A binder for this site on the transcriptional regulator DegU faces a mixed chemical problem: nonpolar helical side chains lie beside charges of both signs and a loop with exposed backbone. Covering such a surface displaces water, and buried polar groups need new partners. All structures and binding effects here are computed, not measured, and may be mistaken.

Target sequence: MTIRVLLVDDQEMVRAALRSVIDRRDGLAVVGEAADGGGAVAEAARLRPDVVVMDVRMPGVNGVEATRRLLAGWPPEGPPPPRVLVLTTFDLDEYVHAALRAGASGFLLKNSPVDQLEHAIRVVAGGEAMLAPSVTHRLLKAFTATPGAFAPPPGPAGRLDRLTDREREVLALVARGLSNLQIAEALGLTETTVKSRVNRVLTRLDLANRVQAALLAHEEGLV

Starting binder: MWERFRRKIRDGKFTLNDLVEVKEIARREMASGPDSREAARDEMEEMAELFDRAYERRRRRRR

Co-folded model of the target and the binder:
Amino acid sequence: MTIRVLLVDDQEMVRAALRSVIDRRDGLAVVGEAADGGGAVAEAARLRPDVVVMDVRMPGVNGVEATRRLLAGWPPEGPPPPRVLVLTTFDLDEYVHAALRAGASGFLLKNSPVDQLEHAIRVVAGGEAMLAPSVTHRLLKAFTATPGAFAPPPGPAGRLDRLTDREREVLALVARGLSNLQIAEALGLTETTVKSRVNRVLTRLDLANRVQAALLAHEEGLV
Amino acid sequence: MWERFRRKIRDGKFTLNDLVEVKEIARREMASGPDSREAARDEMEEMAELFDRAYERRRRRRR
């Protein structure tokens, strides 16, 4: 199966570089490009890609707003929404934190090794998050450094109260950056069972992905 | 100039920003005349082959 990728960046040469990396990899294909956030939303709806590689800082409709519109406007029936992988110059960027809260599945620095791009695309296409341990630390710093500027409307108080003790235990491990395999080992469960429980936690909390779950757990003081 | 990028490729430290820079350099060289165009094309081909070999070597180790 070929992972269909939409590239979004306002700089033509960045899009050319991204395309040259992705097109050289078996099982990946660039199916479209956009130069701004409005174009990203339109092309995503038209092309229905598996992954959107989204520059976060663009003039006009930026990557945060594009991520929000893309995911909020996605039909509840039919194929699932694309996974959004954010590209940024800075890991402490307020826009990265806001994009992850809006539902992005992970991020990469433009100053990261190129090999990480292909890996990150495959990881987020498979439903995992692209969060290395250093990224988890950066999320914590970004969360504490940018109070509320791009915050969504407040949710119901005590959101974690809806979870069972077992579900909270799984959420805490997700928030600490453990993979499903590592969680399975820690809890004496199969990886399939862990996947199912993570998905149930996401559904119960109305969250798009495990990155949002990790952010919520930190915000609520679970970890 | 090109050797710095090749070293980064071999070491697994070649970034998206590096690739953008390489492409900009190549674009300028290809616009500068036939001799510069041919040399830049050769450099880009060699660098792409080096990148593929280094990638495959690292991919096999990660198995």

Mutations are always in the binder, and target residues are marked as such. Each variant is compared with its parent, the best design so far.

## Variant 1

How does T15F/R58K change binding?

Prediction: It erodes binding severely. In the parent, T15 rests against target N111 and S112, and R58 pairs with target D115. The variant cannot be placed reliably, so neither mutation can be singled out.

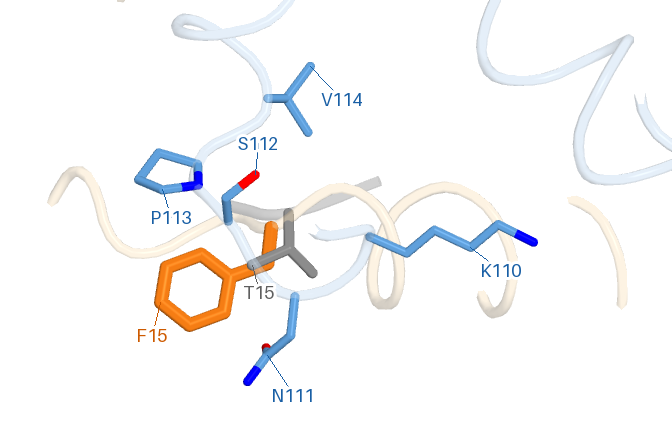
T15F beside target N111 and S112, with the old side chain gray, the new one orange and target residues blue. In every panel, a dashed line is a polar contact in that particular model; the description keeps to bonds found in a majority of the models.

## Variant 2

Would E24P/F51L compromise the binder's hold?

Prediction: Yes, probably by a wide margin. Binder E24 originally touches target M13, and F51 meets target R25 and V114. No dependable pose emerges, perhaps because proline disturbs the binder's second helix.

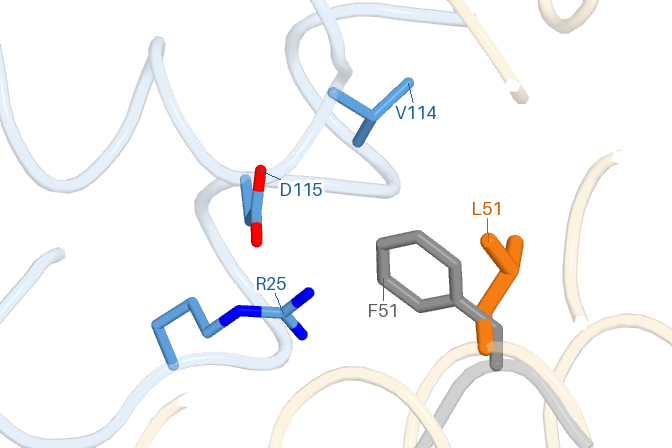
F51L near target R25, V114 and D115.

## Variant 3

Does L16Y/L19N/R27I/Y55L compromise binding?

Prediction: Yes, greatly. The parent's L16 and L19 cover target A17, R27 touches target M13, and Y55 hydrogen-bonds to target E118. The new contacts are uncertain, though asparagine offers less nonpolar surface and leucine lacks tyrosine's hydroxyl.

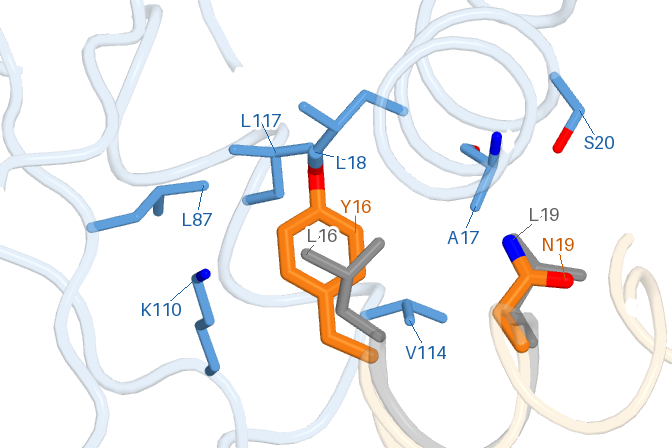
L16Y/L19N around target A17, L18 and K110.

## Variant 4

What does L16Y/F51W do to binding?

Prediction: It weakens binding sharply. L16 fits against target A17, L18 and K110 in the parent, and F51 against target R25 and V114. Larger rings may crowd these spots, but no trustworthy pose confirms this.

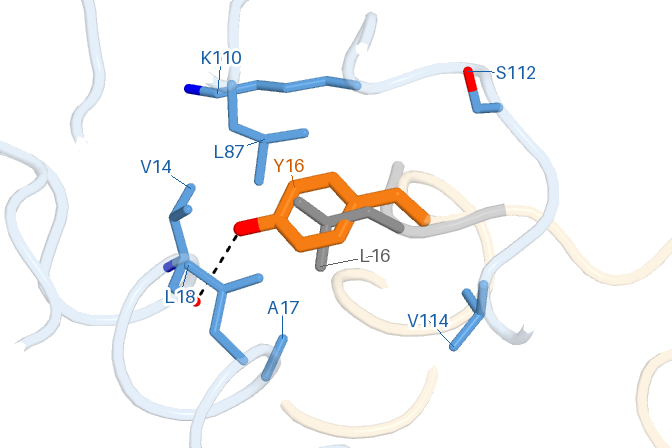
L16Y among target A17, L18, L87 and K110.

## Variant 5

Is L16W/K23D/R27S/D52V likely to loosen the hold?

Prediction: Yes, drastically, leaving the binding mode unresolved. Beyond enlarging L16, it shortens K23 and R27, which lie along target M13, and removes the charge that pairs D52 with target R24. Any of these could contribute.

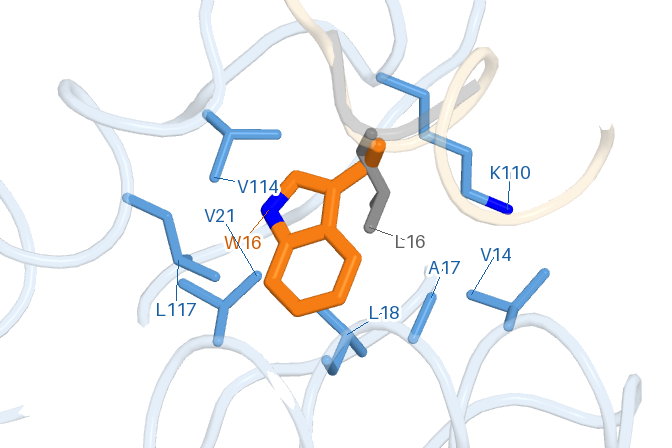
L16W laid onto the parent's pose, near target A17, L18 and K110.

## Variant 6

Is binding compromised by L19I/Y55L?

Prediction: Yes, it is weaker. The parent's L19 touches target A17, while Y55 reaches target R25 and E118. With no reliable new pose, the missing tyrosine hydrogen bond is only a candidate explanation.

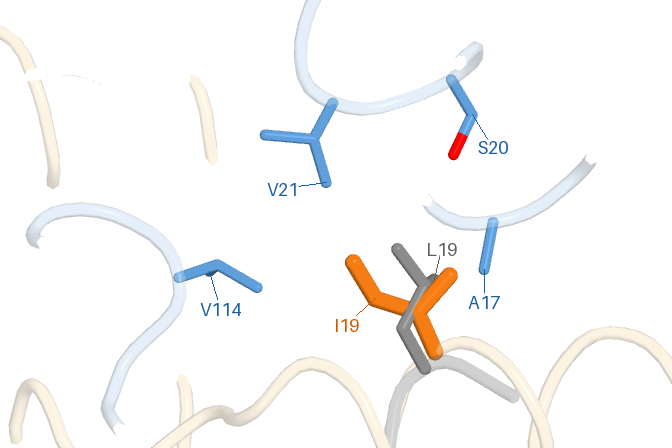
L19I near target A17, S20 and V21.

## Variant 7

How does T15L/D52E affect binding?

Prediction: It erodes binding heavily. T15 originally adjoins target N111 and S112, and D52 pairs with target R24. The variant's placement is uncertain. As with T15F, a bulky nonpolar group may suit the target loop poorly.

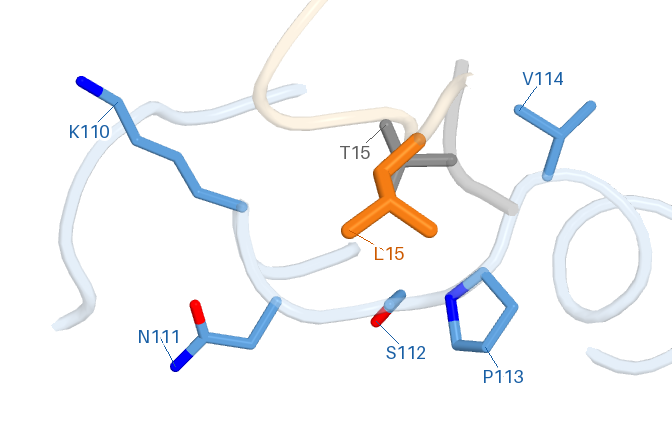
T15L beside target N111, S112 and P113.

## Variant 8

Would K23T/E24D/F51Y/Y55F weaken the hold?

Prediction: Yes, it probably would. Binder K23 and E24, both touching target M13, become shorter. F51 gains a hydroxyl, and Y55 loses the one that bonds to target E118. No credible pose shows which change matters.

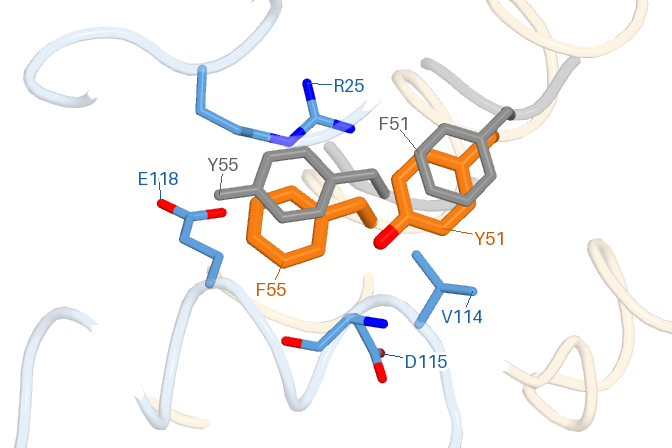
F51Y/Y55F near target R25, V114 and E118.

## Variant 9

Does K23H/A48L compromise binding?

Prediction: No, it strengthens binding greatly, and this variant becomes the parent. H23 keeps lysine's contacts with target M13, A16 and A17. Where A48 only grazes target R24, L48 lies against both that residue and target S20. Binder E45 gains a salt bridge to target R24, and L19 reaches target V21. Leucine plausibly fills spare room, though the two mutations are not tested separately.

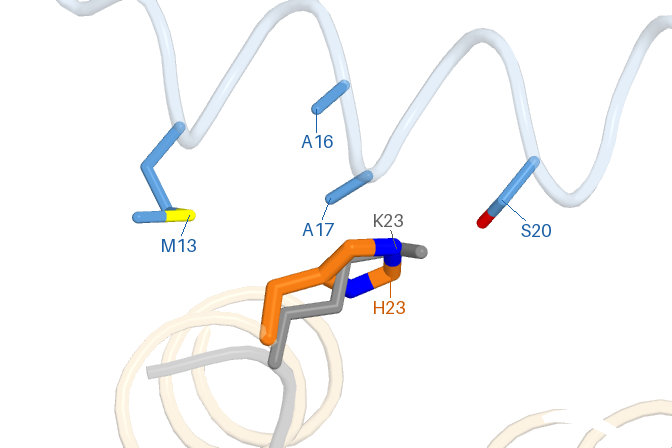
K23H beside target M13, A16, A17 and S20.

## Variant 10

How does L48E/E49I change binding?

Prediction: It erodes binding. E48 trades leucine's packing for a salt bridge to target R24, while binder E45 loses its own. Position 49, previously just brushing that arginine, has no lasting contact. The new ion pair may merely replace an existing one.

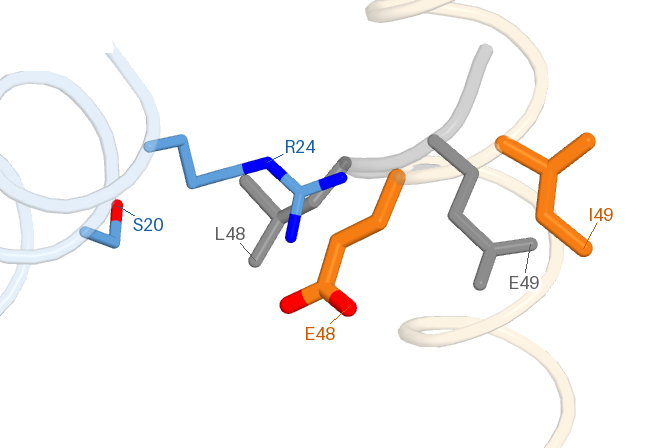
L48E/E49I near target S20 and R24.

## Variant 11

Would H23Y/D52F likely compromise the hold?

Prediction: Yes, it probably loosens. Y23 keeps histidine's contacts and adds a hydrogen bond to target S20. F52 lies against target V21, R24 and R25 but forfeits aspartate's salt bridges to both arginines. That loss may outweigh the gains, even though binder E56 now pairs with target R25.

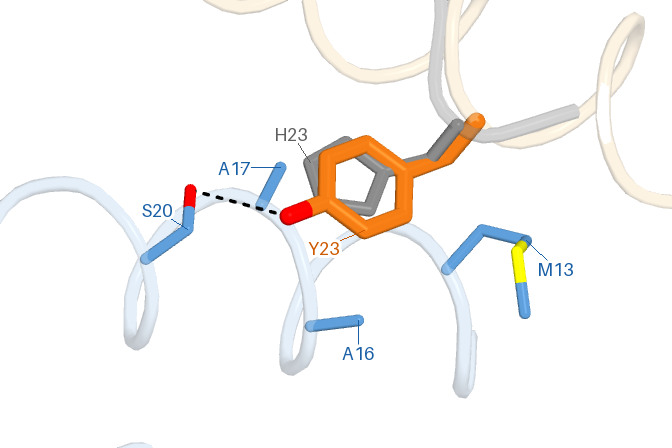
H23Y beside target M13, A16, A17 and S20.

## Variant 12

Does L16I/V20A impair binding?

Prediction: No, it strengthens binding, and both mutations carry forward. I16 retains leucine's contacts with target L18, K110 and V114, including the backbone hydrogen bond to that lysine. A20, like valine, touches target M13 and V14. Some contacts elsewhere disappear, so the contacts do not explain the gain.

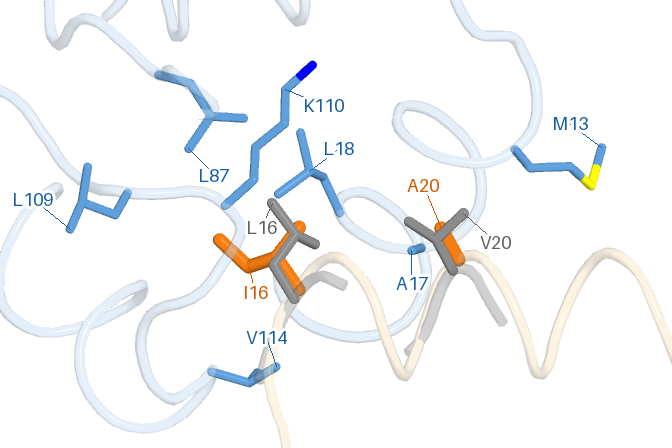
L16I/V20A among target M13, L18, K110 and V114.

## Variant 13

What effect does L19F/E45R have on binding?

Prediction: It reduces binding. F19 extends leucine's contact with target A17 to target S20 and V21, but R45 gives up glutamate's salt bridge to target R24, and I16 loses touch with target V114. The charge reversal may cost more than the ring adds.

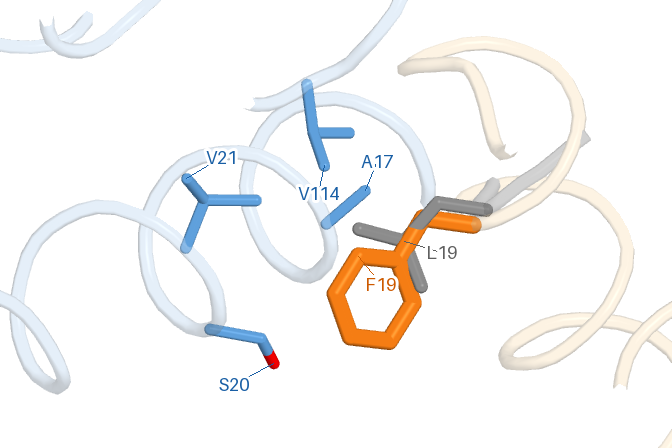
L19F near target A17, S20 and V21.

## Variant 14

Would I16D/A20W/R27W/D52Q loosen the hold?

Prediction: Yes, probably severely, and no convincing pose remains. D16 puts a charge where isoleucine meets nonpolar target L18 and V114, tryptophans replace two residues touching target M13, and Q52 cannot form aspartate's salt bridges. Each is a plausible liability.

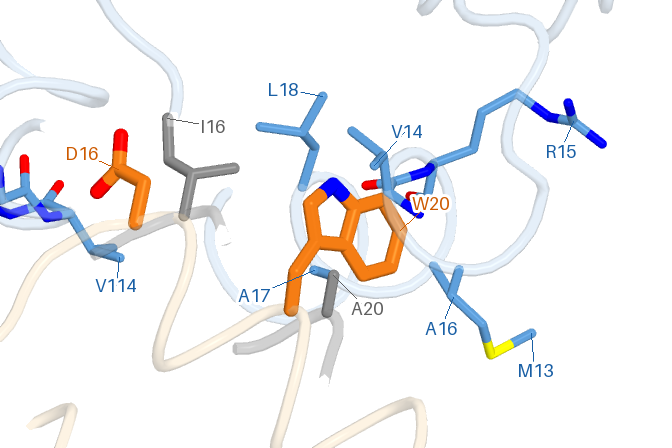
I16D/A20W laid onto the parent's pose, near target M13, V14, L18 and V114.

## Variant 15

Is binding compromised by L48D/R62M?

Prediction: Yes, greatly. D48 touches and pairs with target R24 but lacks leucine's contact with target S20, and binder E45 again loses its salt bridge. R62 only skims target D115, and M62 has no stable partner, so position 48 seems the likelier cause.

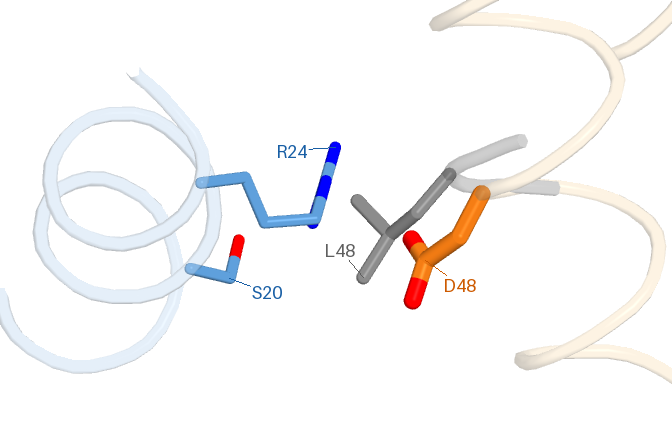
L48D beside target S20 and R24.

## Variant 16

How does N17L/E24R/M44L/A54S change binding?

Prediction: It boosts binding, and this variant becomes the parent. L17 preserves asparagine's contact and backbone hydrogen bond with target K110 and also reaches target N111. Binder R24 touches target M13, as glutamate does, while positions 44 and 54 make no persistent contact before or after. The added loop contact may help, but its share is unknown.

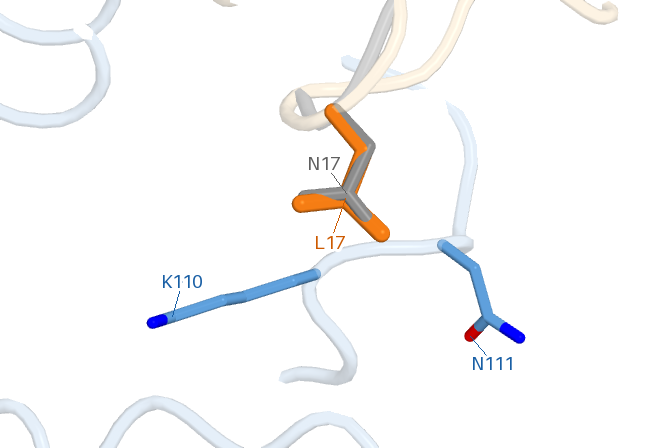
N17L beside target K110 and N111.

## Variant 17

Would F14L/D18E/E38R/F51L compromise the hold?

Prediction: Unlikely; the hold stays about the same, and the parent is kept. L14 maintains the backbone hydrogen bond to target V114, L51 still touches that valine, and positions 18 and 38 remain without steady contacts. Tolerance of F51L here suggests that proline is the main problem in variant 2, although the parents differ.

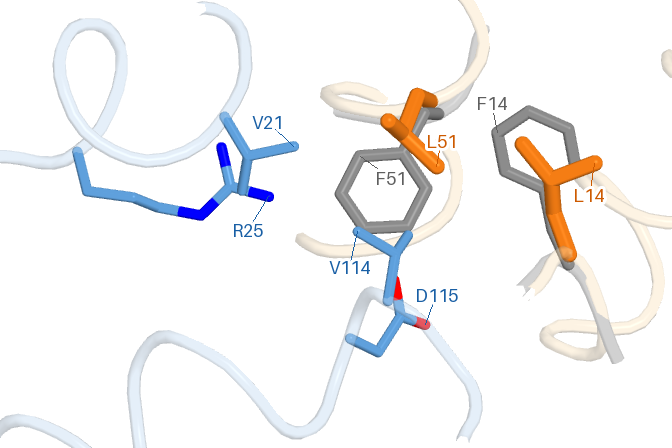
F14L/F51L near target V21, R25, V114 and D115.

## What the target wants

The best design comes from variant 16. It carries L16I/N17L/V20A/K23H/E24R/M44L/A48L/A54S and is predicted to bind far better than the start, with a confidently modelled interface.

Final binder: MWERFRRKIRDGKFTILDLAEVHRIARREMASGPDSREAARDELEEMLELFDRSYERRRRRRR

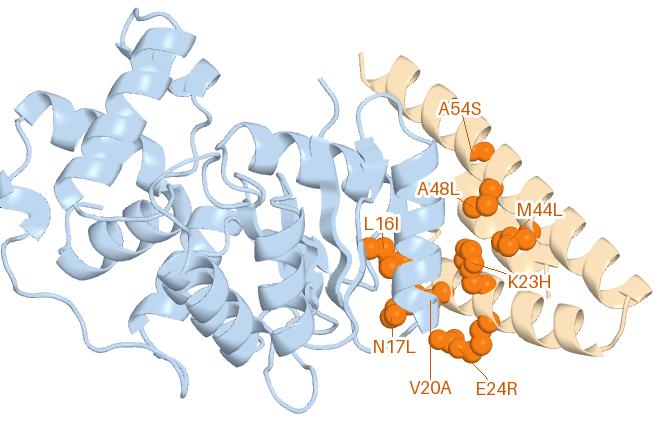
The final complex, with the target pale blue, the binder pale orange and side chains that differ from the start as orange spheres.

Because every variant combines mutations, preferences at single positions are inferences. At the target loop, the predictions favor backbone hydrogen bonds from binder position 14 to target V114 and from positions 16 and 17 to target K110. Suitable side chains are phenylalanine or leucine at 14, a small threonine at 15, and aliphatic groups such as I16 and L17.

Along the target helix, they favor modest packing groups: L19 against target A17, A20 against target M13 and V14, and H23 against target A16 and A17, with a hydrogen bond to target S20. Nonpolar L48 covers target S20 and R24, and phenylalanine or leucine at 51 meets target V114.

Around this core, they favor complementary polar partners: E45 for target R24, D52 for target R24 and R25, R27 for target E12, R58 for target D115, and Y55 for target E118.

The predictions argue against aromatic or charged residues at binder position 16, bulk at 15, proline at 24, acids at 48, and removing the acids at 45 and 52 or the hydroxyl at 55. An added contact may not pay if it displaces existing packing or a salt bridge.